The target is a bacterial protein containing a DUF86 domain. Its binding site is a mostly helical surface, with nonpolar side chains in the middle and polar and charged ones around them. We follow a series of mutants of an 87-residue minibinder directed at this site. All structures and binding outcomes here are computed predictions, and none has been checked by experiment.

Target sequence: MNSKTLRVPDYLGHILQAIDRIQAYTDQASKQAFVDNAQLQDAVIRNLEIIGEASRNVQLHGPDLIAQHQDIPWSALYAMRNRISHGYWSVDLEIVWTVVQRDLPDLRVQLQSLVSQLKA

Starting binder sequence: MSELEKVLKYFVELIPSPIFYLALIALADDSDSQEIKEAAEKVVKIPPIPGALPPTKEELIKDLSSVIKSEKDRKRHIEAFLPFARQ

Modelled complex:
């Protein structure tokens, strides 16, 4: 009997869920509303950290998957998490907003396609 | 301007992704190389060139390999930056 160890599909699910939470939280927000709302900032940042940590776990537990999906920026996502964690005092909120608005939608599409392939 | 700084400036100008930008800073923070830390510090404020095409994967690998001699740092930079290159 396997222990209750998370597997690569679980980590991919964590990334998708975190993206979905960020999108729900920011759905009706402007950039200025985001910059002026510390609670929203904290919620978004926490989920970006989840995305980065889960991406590292995909790298550690699924190297064959990583080799087949080099267009997904797994290590850059973990590096992003490390930057956010190390520099929380100096985090550039405009950059964080741009990640949410520009990068995350494309990432979600890539990951949903990958998850669909694993279930096929 | 060092050759490393020139290569990083080129990438910063051609890759507009905020995830790439944050990764560049994070890799410099994590590196033991003072040369990498100083080069990243000098290029992180350079704005991307609107409408520019990103480097090719071949260019990115070649350029980083030519200016980052540490195998550890070279592998980390190529791994993190390669997804942002074009074909």

The binder presents two helices. Helix 2 lies against target Ala76, Leu77, Ala79, Met80 and Arg83, and reaches Ile95, Thr98, Val99 and Asp103. Helix 5 meets target Gln59, Ser75, Ala76 and the loop from Asp71 to Pro73. Each mutant is built on the running best and compared with it, beginning with the starting design.

We begin with glycine in place of binder Pro18, which rests on target Thr98, Val99 and Asp103. The predicted grip on the target loosens greatly. No reliable bound arrangement emerges. Proline may steady the start of helix 2 in this sequence, but there are no new contacts to test that idea against.

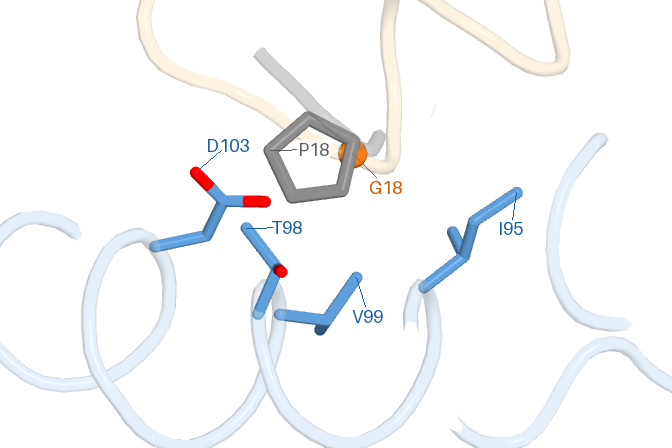
Glycine in place of binder Pro18 near target Ile95, Thr98, Val99 and Asp103, with the old side chain gray, the new residue orange and target residues blue. Here and below, any dashes link polar atoms that lie close in one sampled model; a bond that most other predictions lack is treated as absent in the text.

Next comes aspartate in place of binder Leu22, which lies against target Met80 and Ile95. The modelled association is strongly disfavored relative to the running best. The binder cannot be placed with confidence, plausibly because burying a charge against nonpolar side chains is costly.

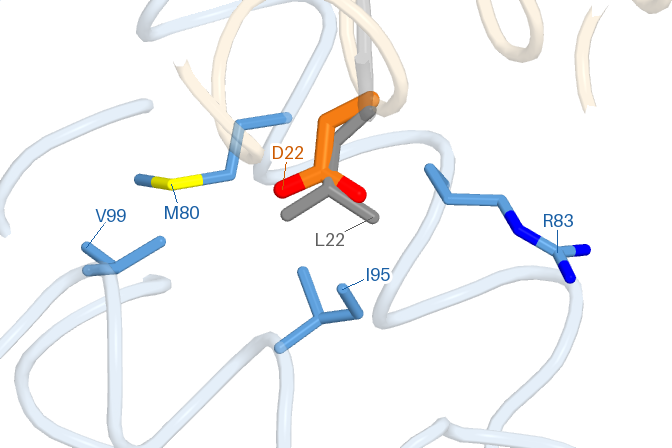
Aspartate in place of binder Leu22, overlaid on the earlier pose, with target Met80, Arg83, Ile95 and Val99.

Consider valine in place of binder Pro83, which sits against target Asp71, Ile72 and Pro73. Predicted binding strength seems far lower than for the running best. The docking is uncertain; perhaps branched valine cannot reproduce the shape that proline presents to this loop.

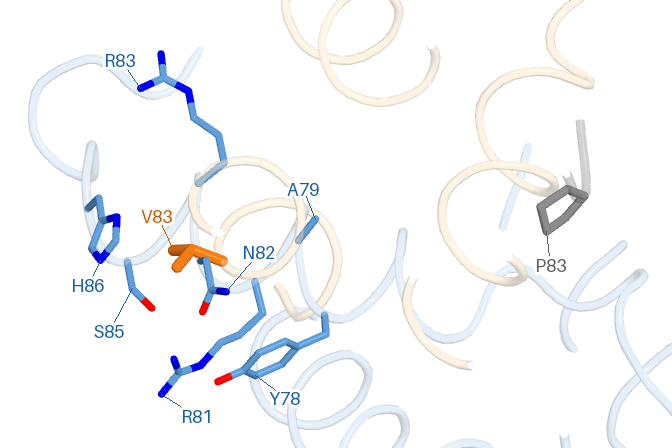
Valine in place of binder Pro83, overlaid on the earlier pose, with target residues including Tyr78, Asn82 and His86.

Now take glycine in place of binder Ala26, whose methyl group meets target Ala79 and Arg83. Binding is predicted to improve. Glycine only grazes those residues, but binder Leu27 now reaches target Ala79, and binder Asp30 hydrogen-bonds to target Asn82. Removing the methyl may let the helix settle closer. This mutant becomes the running best.

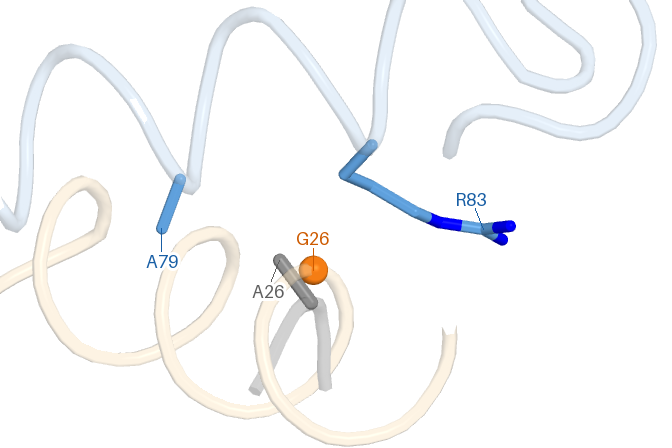
Glycine in place of binder Ala26, with target Ala79 and Arg83.

A double mutant has alanine in place of binder Pro18 and valine in place of Pro83. The first proline touches target Thr98, Val99 and Asp103, the second the loop from Asp71 to Pro73. The computed grip loosens sharply. Ala18 still meets the same residues, Asp103 now through a backbone hydrogen bond, and Val83 keeps the loop contacts, while binder Glu79 loses its hydrogen bond to target Gln59. Valine is a suspect given its result alone, but alanine may contribute.

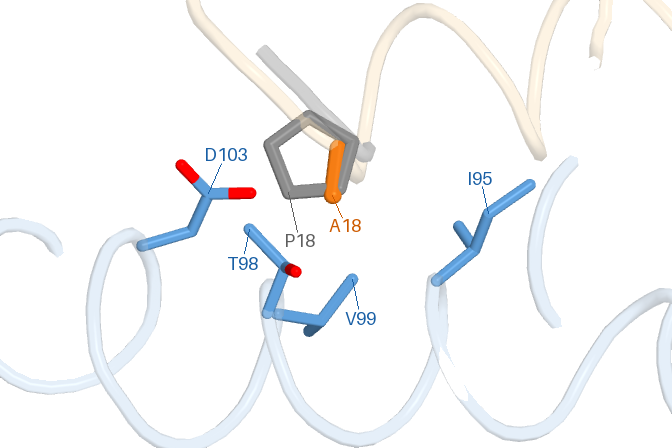
Alanine in place of binder Pro18, with target Ile95, Thr98, Val99 and Asp103.

Next is arginine in place of binder Phe84, whose ring covers target Pro73 and Ala76. The predicted association is heavily disfavored. Arginine finds no lasting partner, and binder Glu79 leaves target Gln59 and Ser75. Binder Phe20 takes up target Pro73 and Ala76, and the backbone of binder Pro16 bonds to target Arg102, apparently without compensating. This nonpolar patch probably suits a ring better than a charge.

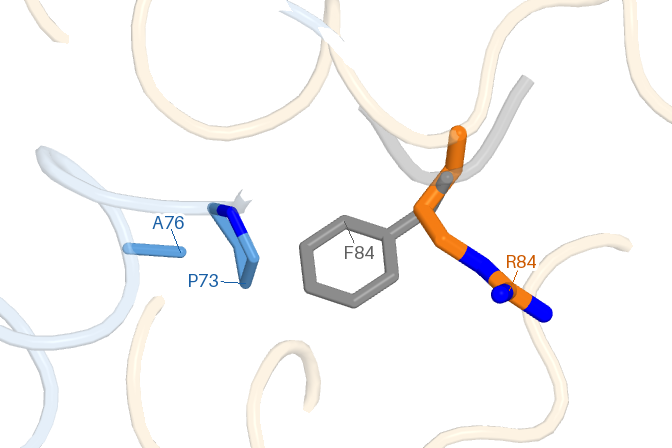
Arginine in place of binder Phe84, with target Pro73 and Ala76.

Consider leucine in place of binder Ile19, which nestles among target Ala76, Leu77, Val99 and Asp103. Computed binding strength seems level with the running best. Leucine trades target Val99 for Pro73 and Met80 and keeps the backbone hydrogen bond to Asp103. Binder Lys57 gains a salt bridge to target Asp71, while binder Pro18 leaves target Asp103. These exchanges appear to cancel, and Ile19 stays.

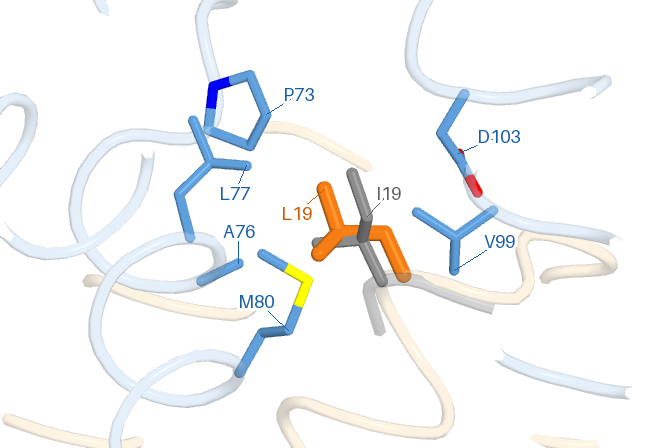
Leucine in place of binder Ile19, with target Pro73, Ala76, Leu77, Met80, Val99 and Asp103.

Now combine leucine in place of binder Ile25 with leucine in place of Asp29. Ile25 leans on target Arg83, and Asp29 forms a salt bridge with it. Binding is expected to improve. Both leucines lie against that arginine, and Leu29 also reaches target His86. The backbone of binder Pro16 bonds to target Arg102, while binder Tyr21 leaves target Ile95. Covering the hydrocarbon part of arginine and the histidine ring may be worth more than an exposed salt bridge. Both substitutions are carried forward.

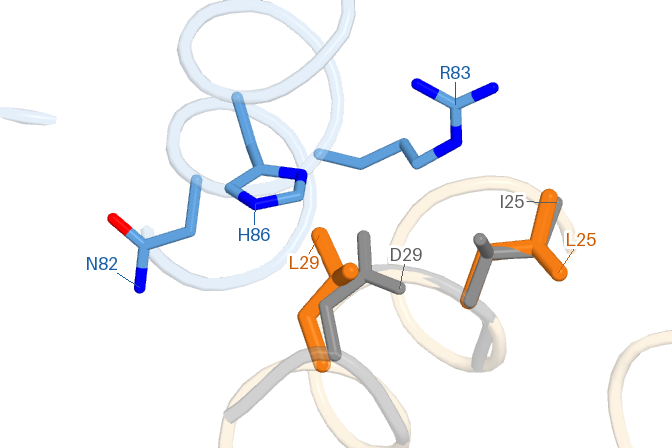
Leucines in place of binder Ile25 and Asp29, with target Asn82, Arg83 and His86.

Take aspartate in place of binder Leu29, which touches target Arg83 and His86. The modelled grip loosens greatly. No dependable complex emerges, suggesting that binder Leu25 cannot deliver the previous gain without Leu29.

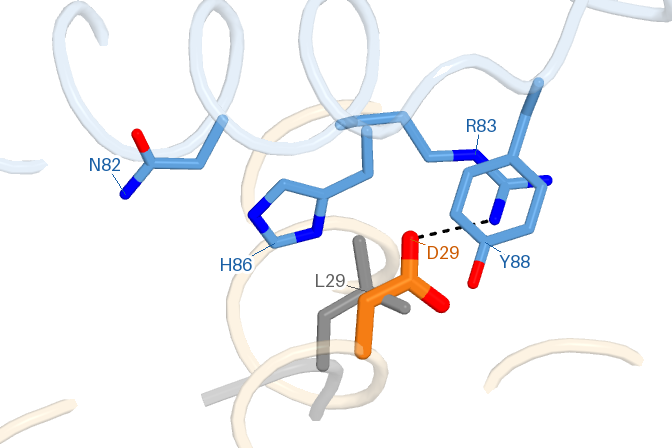
Aspartate in place of binder Leu29, with target Asn82, Arg83, His86 and Tyr88.

Next is glutamate in place of binder Asp30, the hydrogen-bond partner of target Asn82. The predicted association is on par with the running best. The longer side chain only brushes the asparagine, so this particular bond seems dispensable when an acid remains. Asp30 is kept.

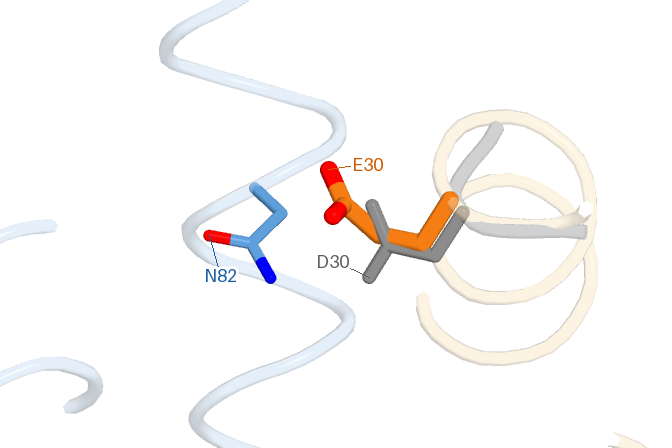
Glutamate in place of binder Asp30, with target Asn82.

Consider arginine in place of binder Leu29, at its contact with target Arg83 and His86. Predicted binding strength seems much lower. The binder shifts, Arg29 scarcely reaches target Arg83, and binder Ala80 loses its backbone hydrogen bond to target Ser75. Lost nonpolar packing and repulsion between the arginines are likely causes.

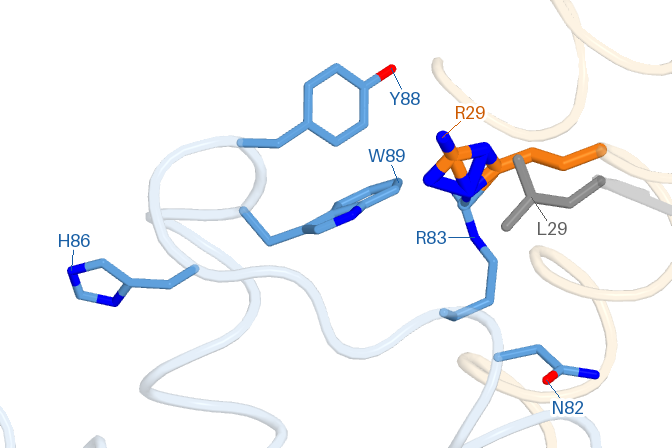
Arginine in place of binder Leu29, with target Asn82, Arg83, His86, Tyr88 and Trp89.

On the present running best, take glycine in place of binder Pro18, which contacts target Thr98, Val99 and Asp103. Binding is computed to improve. Gly18 makes a backbone hydrogen bond to target Asp103 as binder Ile19 loses its own, and binder Tyr21 regains target Ile95. The same substitution fares very badly in the starting design, so context matters: flexibility here may help only once the rest of helix 2 is better anchored. Gly18 joins the running best.

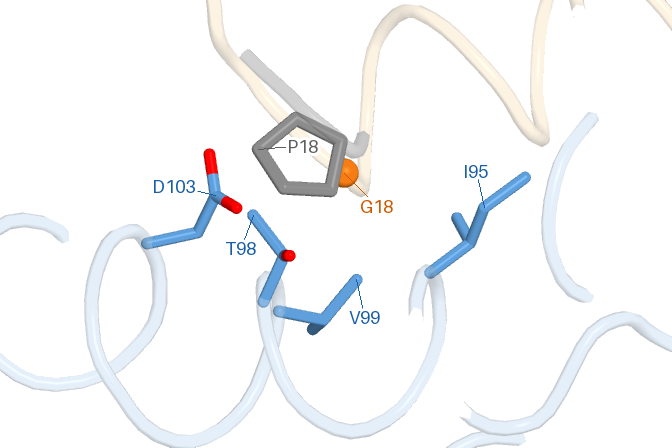
Glycine in place of binder Pro18, with target Ile95, Thr98, Val99 and Asp103.

Next comes serine in place of binder Asp30, which hydrogen-bonds to target Asn82. The predicted grip loosens markedly. Serine holds no stable contact, and the backbone bond from binder Ala80 to target Ser75 disappears, although that from binder Ile19 to target Asp103 returns. Since glutamate is tolerated, negative charge may matter more here than the hydrogen bond.

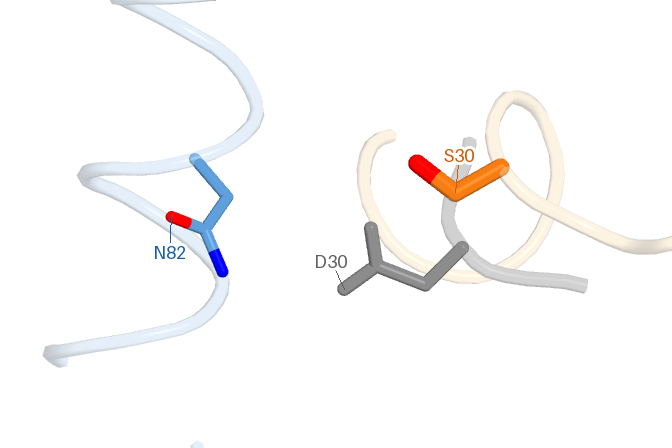
Serine in place of binder Asp30, with target Asn82.

Now pair arginine in place of binder Pro16 with leucine in place of Ile19. The proline, in a loop, skims target Arg102; the isoleucine contacts target Ala76, Leu77, Val99 and Asp103. The computed association is strongly disfavored. No trustworthy placement is found. Leucine's earlier neutral result points toward arginine, which could loosen the loop or repel target Arg102, but it is not tested alone.

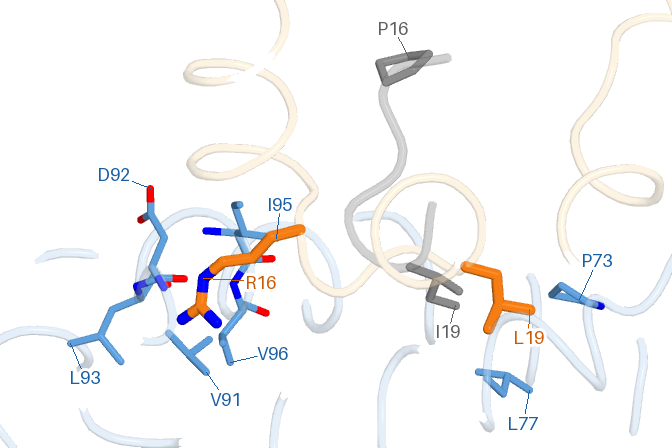
Arginine in place of binder Pro16 and leucine in place of Ile19, overlaid on the earlier pose, with target residues including Pro73, Leu77, Val91 and Ile95.

Consider valine in place of binder Ala80, which touches target Ala76 and bonds through its backbone to target Ser75. Modelled binding strength seems far lower. The bound geometry is unresolved, probably because this close approach leaves no room for a branched side chain.

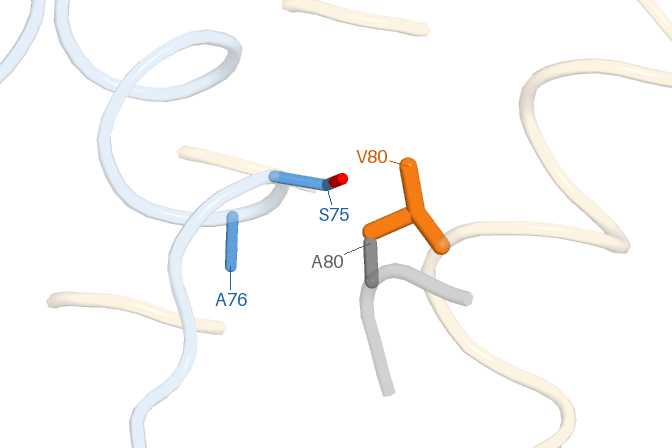
Valine in place of binder Ala80, with target Ser75 and Ala76.

With binder Gly18 now present, we revisit aspartate in place of Leu29, the neighbor of target Arg83 and His86. Predicted binding is greatly reduced. Again the binder has no convincing placement, consistent with a need for nonpolar contact here.

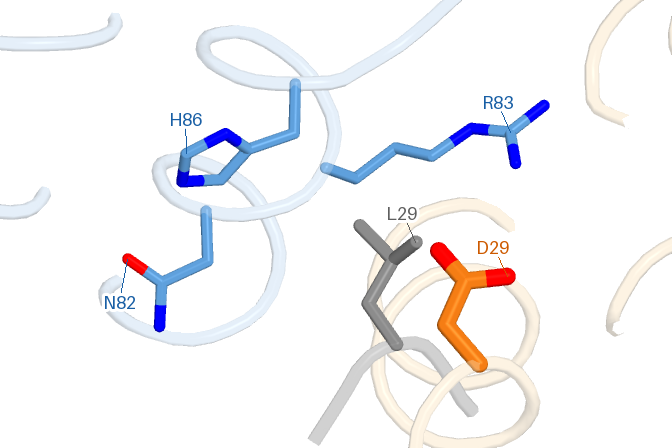
Aspartate in place of binder Leu29, with target Asn82, Arg83 and His86.

Another mutant has phenylalanine in place of both binder Leu27 and Glu79. Leu27 meets target Ala79, while Glu79 hydrogen-bonds to target Gln59 and rests on Ser75. The computed grip loosens sharply. Phe27 retains target Ala79, but Phe79 has no consistent partner. Binder Ala80 loses its backbone bond to target Ser75, while binder Ile19 regains one to target Asp103. The losses cluster on helix 5, hinting at Phe79, though neither substitution is isolated.

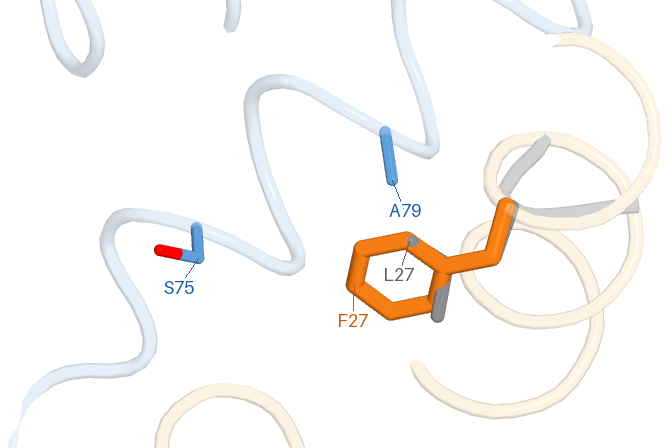
Phenylalanine in place of binder Leu27, with target Ser75 and Ala79.

Take glutamine in place of binder Glu79, the partner of target Gln59 and Ser75. The modelled association is on par with the running best. Glutamine keeps only the serine contact, so neither the charge nor the bond to target Gln59 appears essential. Glu79 stays.

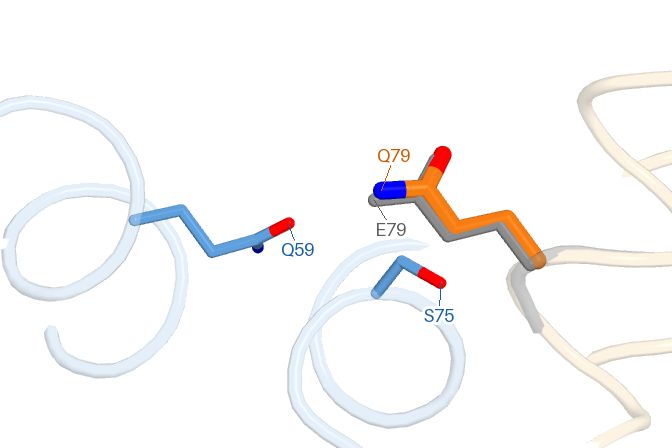
Glutamine in place of binder Glu79, with target Gln59 and Ser75.

Consider phenylalanine in place of binder Ile19, among target Ala76, Leu77, Val99 and Asp103. Predicted binding strength seems level with the running best. The ring gives up target Ala76 and adds Met80, Leu104 and Leu107. The contacts do not explain why this wider reach brings no gain, and Ile19 is retained.

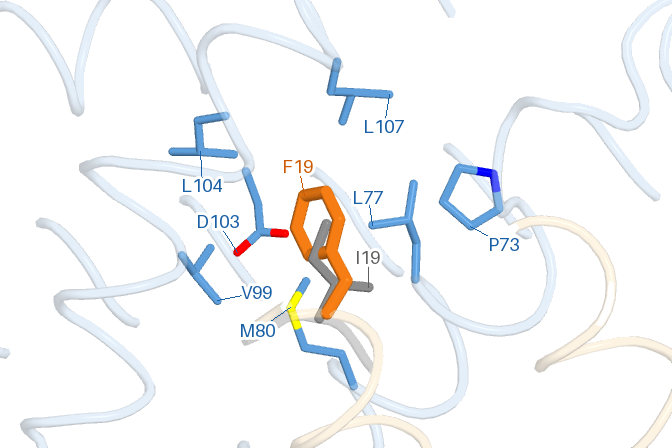
Phenylalanine in place of binder Ile19, with target residues including Leu77, Met80, Val99, Leu104 and Leu107.

The best design overall has glycine in place of Pro18 and Ala26, and leucine in place of Ile25 and Asp29. It is predicted to bind far better than the start, with a confidently modelled interface.

Final binder sequence: MSELEKVLKYFVELIPSGIFYLALLGLALDSDSQEIKEAAEKVVKIPPIPGALPPTKEELIKDLSSVIKSEKDRKRHIEAFLPFARQ

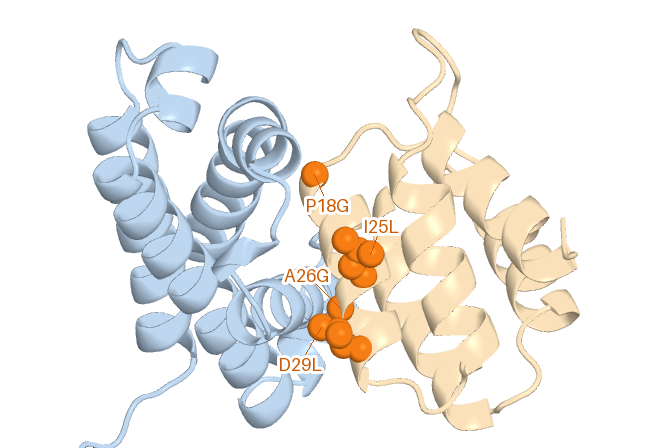
The whole final complex, with the target pale blue, the binder pale orange and the side chains that differ from the start as orange spheres.

For this target, the predictions favor a largely nonpolar face on binder helix 2. Binder Ile19 covers target Leu77 and Val99, with leucine or phenylalanine serving about equally as single substitutions. Binder Leu22 covers target Met80 and Ile95, Leu25 meets target Arg83, and Leu29 spans target Arg83 and His86. Glycine is favored at binder position 26, and at 18 once the other helix 2 substitutions are present. At the edges, binder Ser17 and Gly18 hydrogen-bond to target Asp103, and an acid is preferred at binder position 30, beside target Asn82.

On binder helix 5, the predictions favor glutamate or glutamine at 79, a small alanine at 80, proline at 83 and phenylalanine at 84. They argue against valine at binder positions 80 and 83, serine at 30, and charges on the nonpolar contacts: aspartate at 22, aspartate or arginine at 29, and arginine at 84.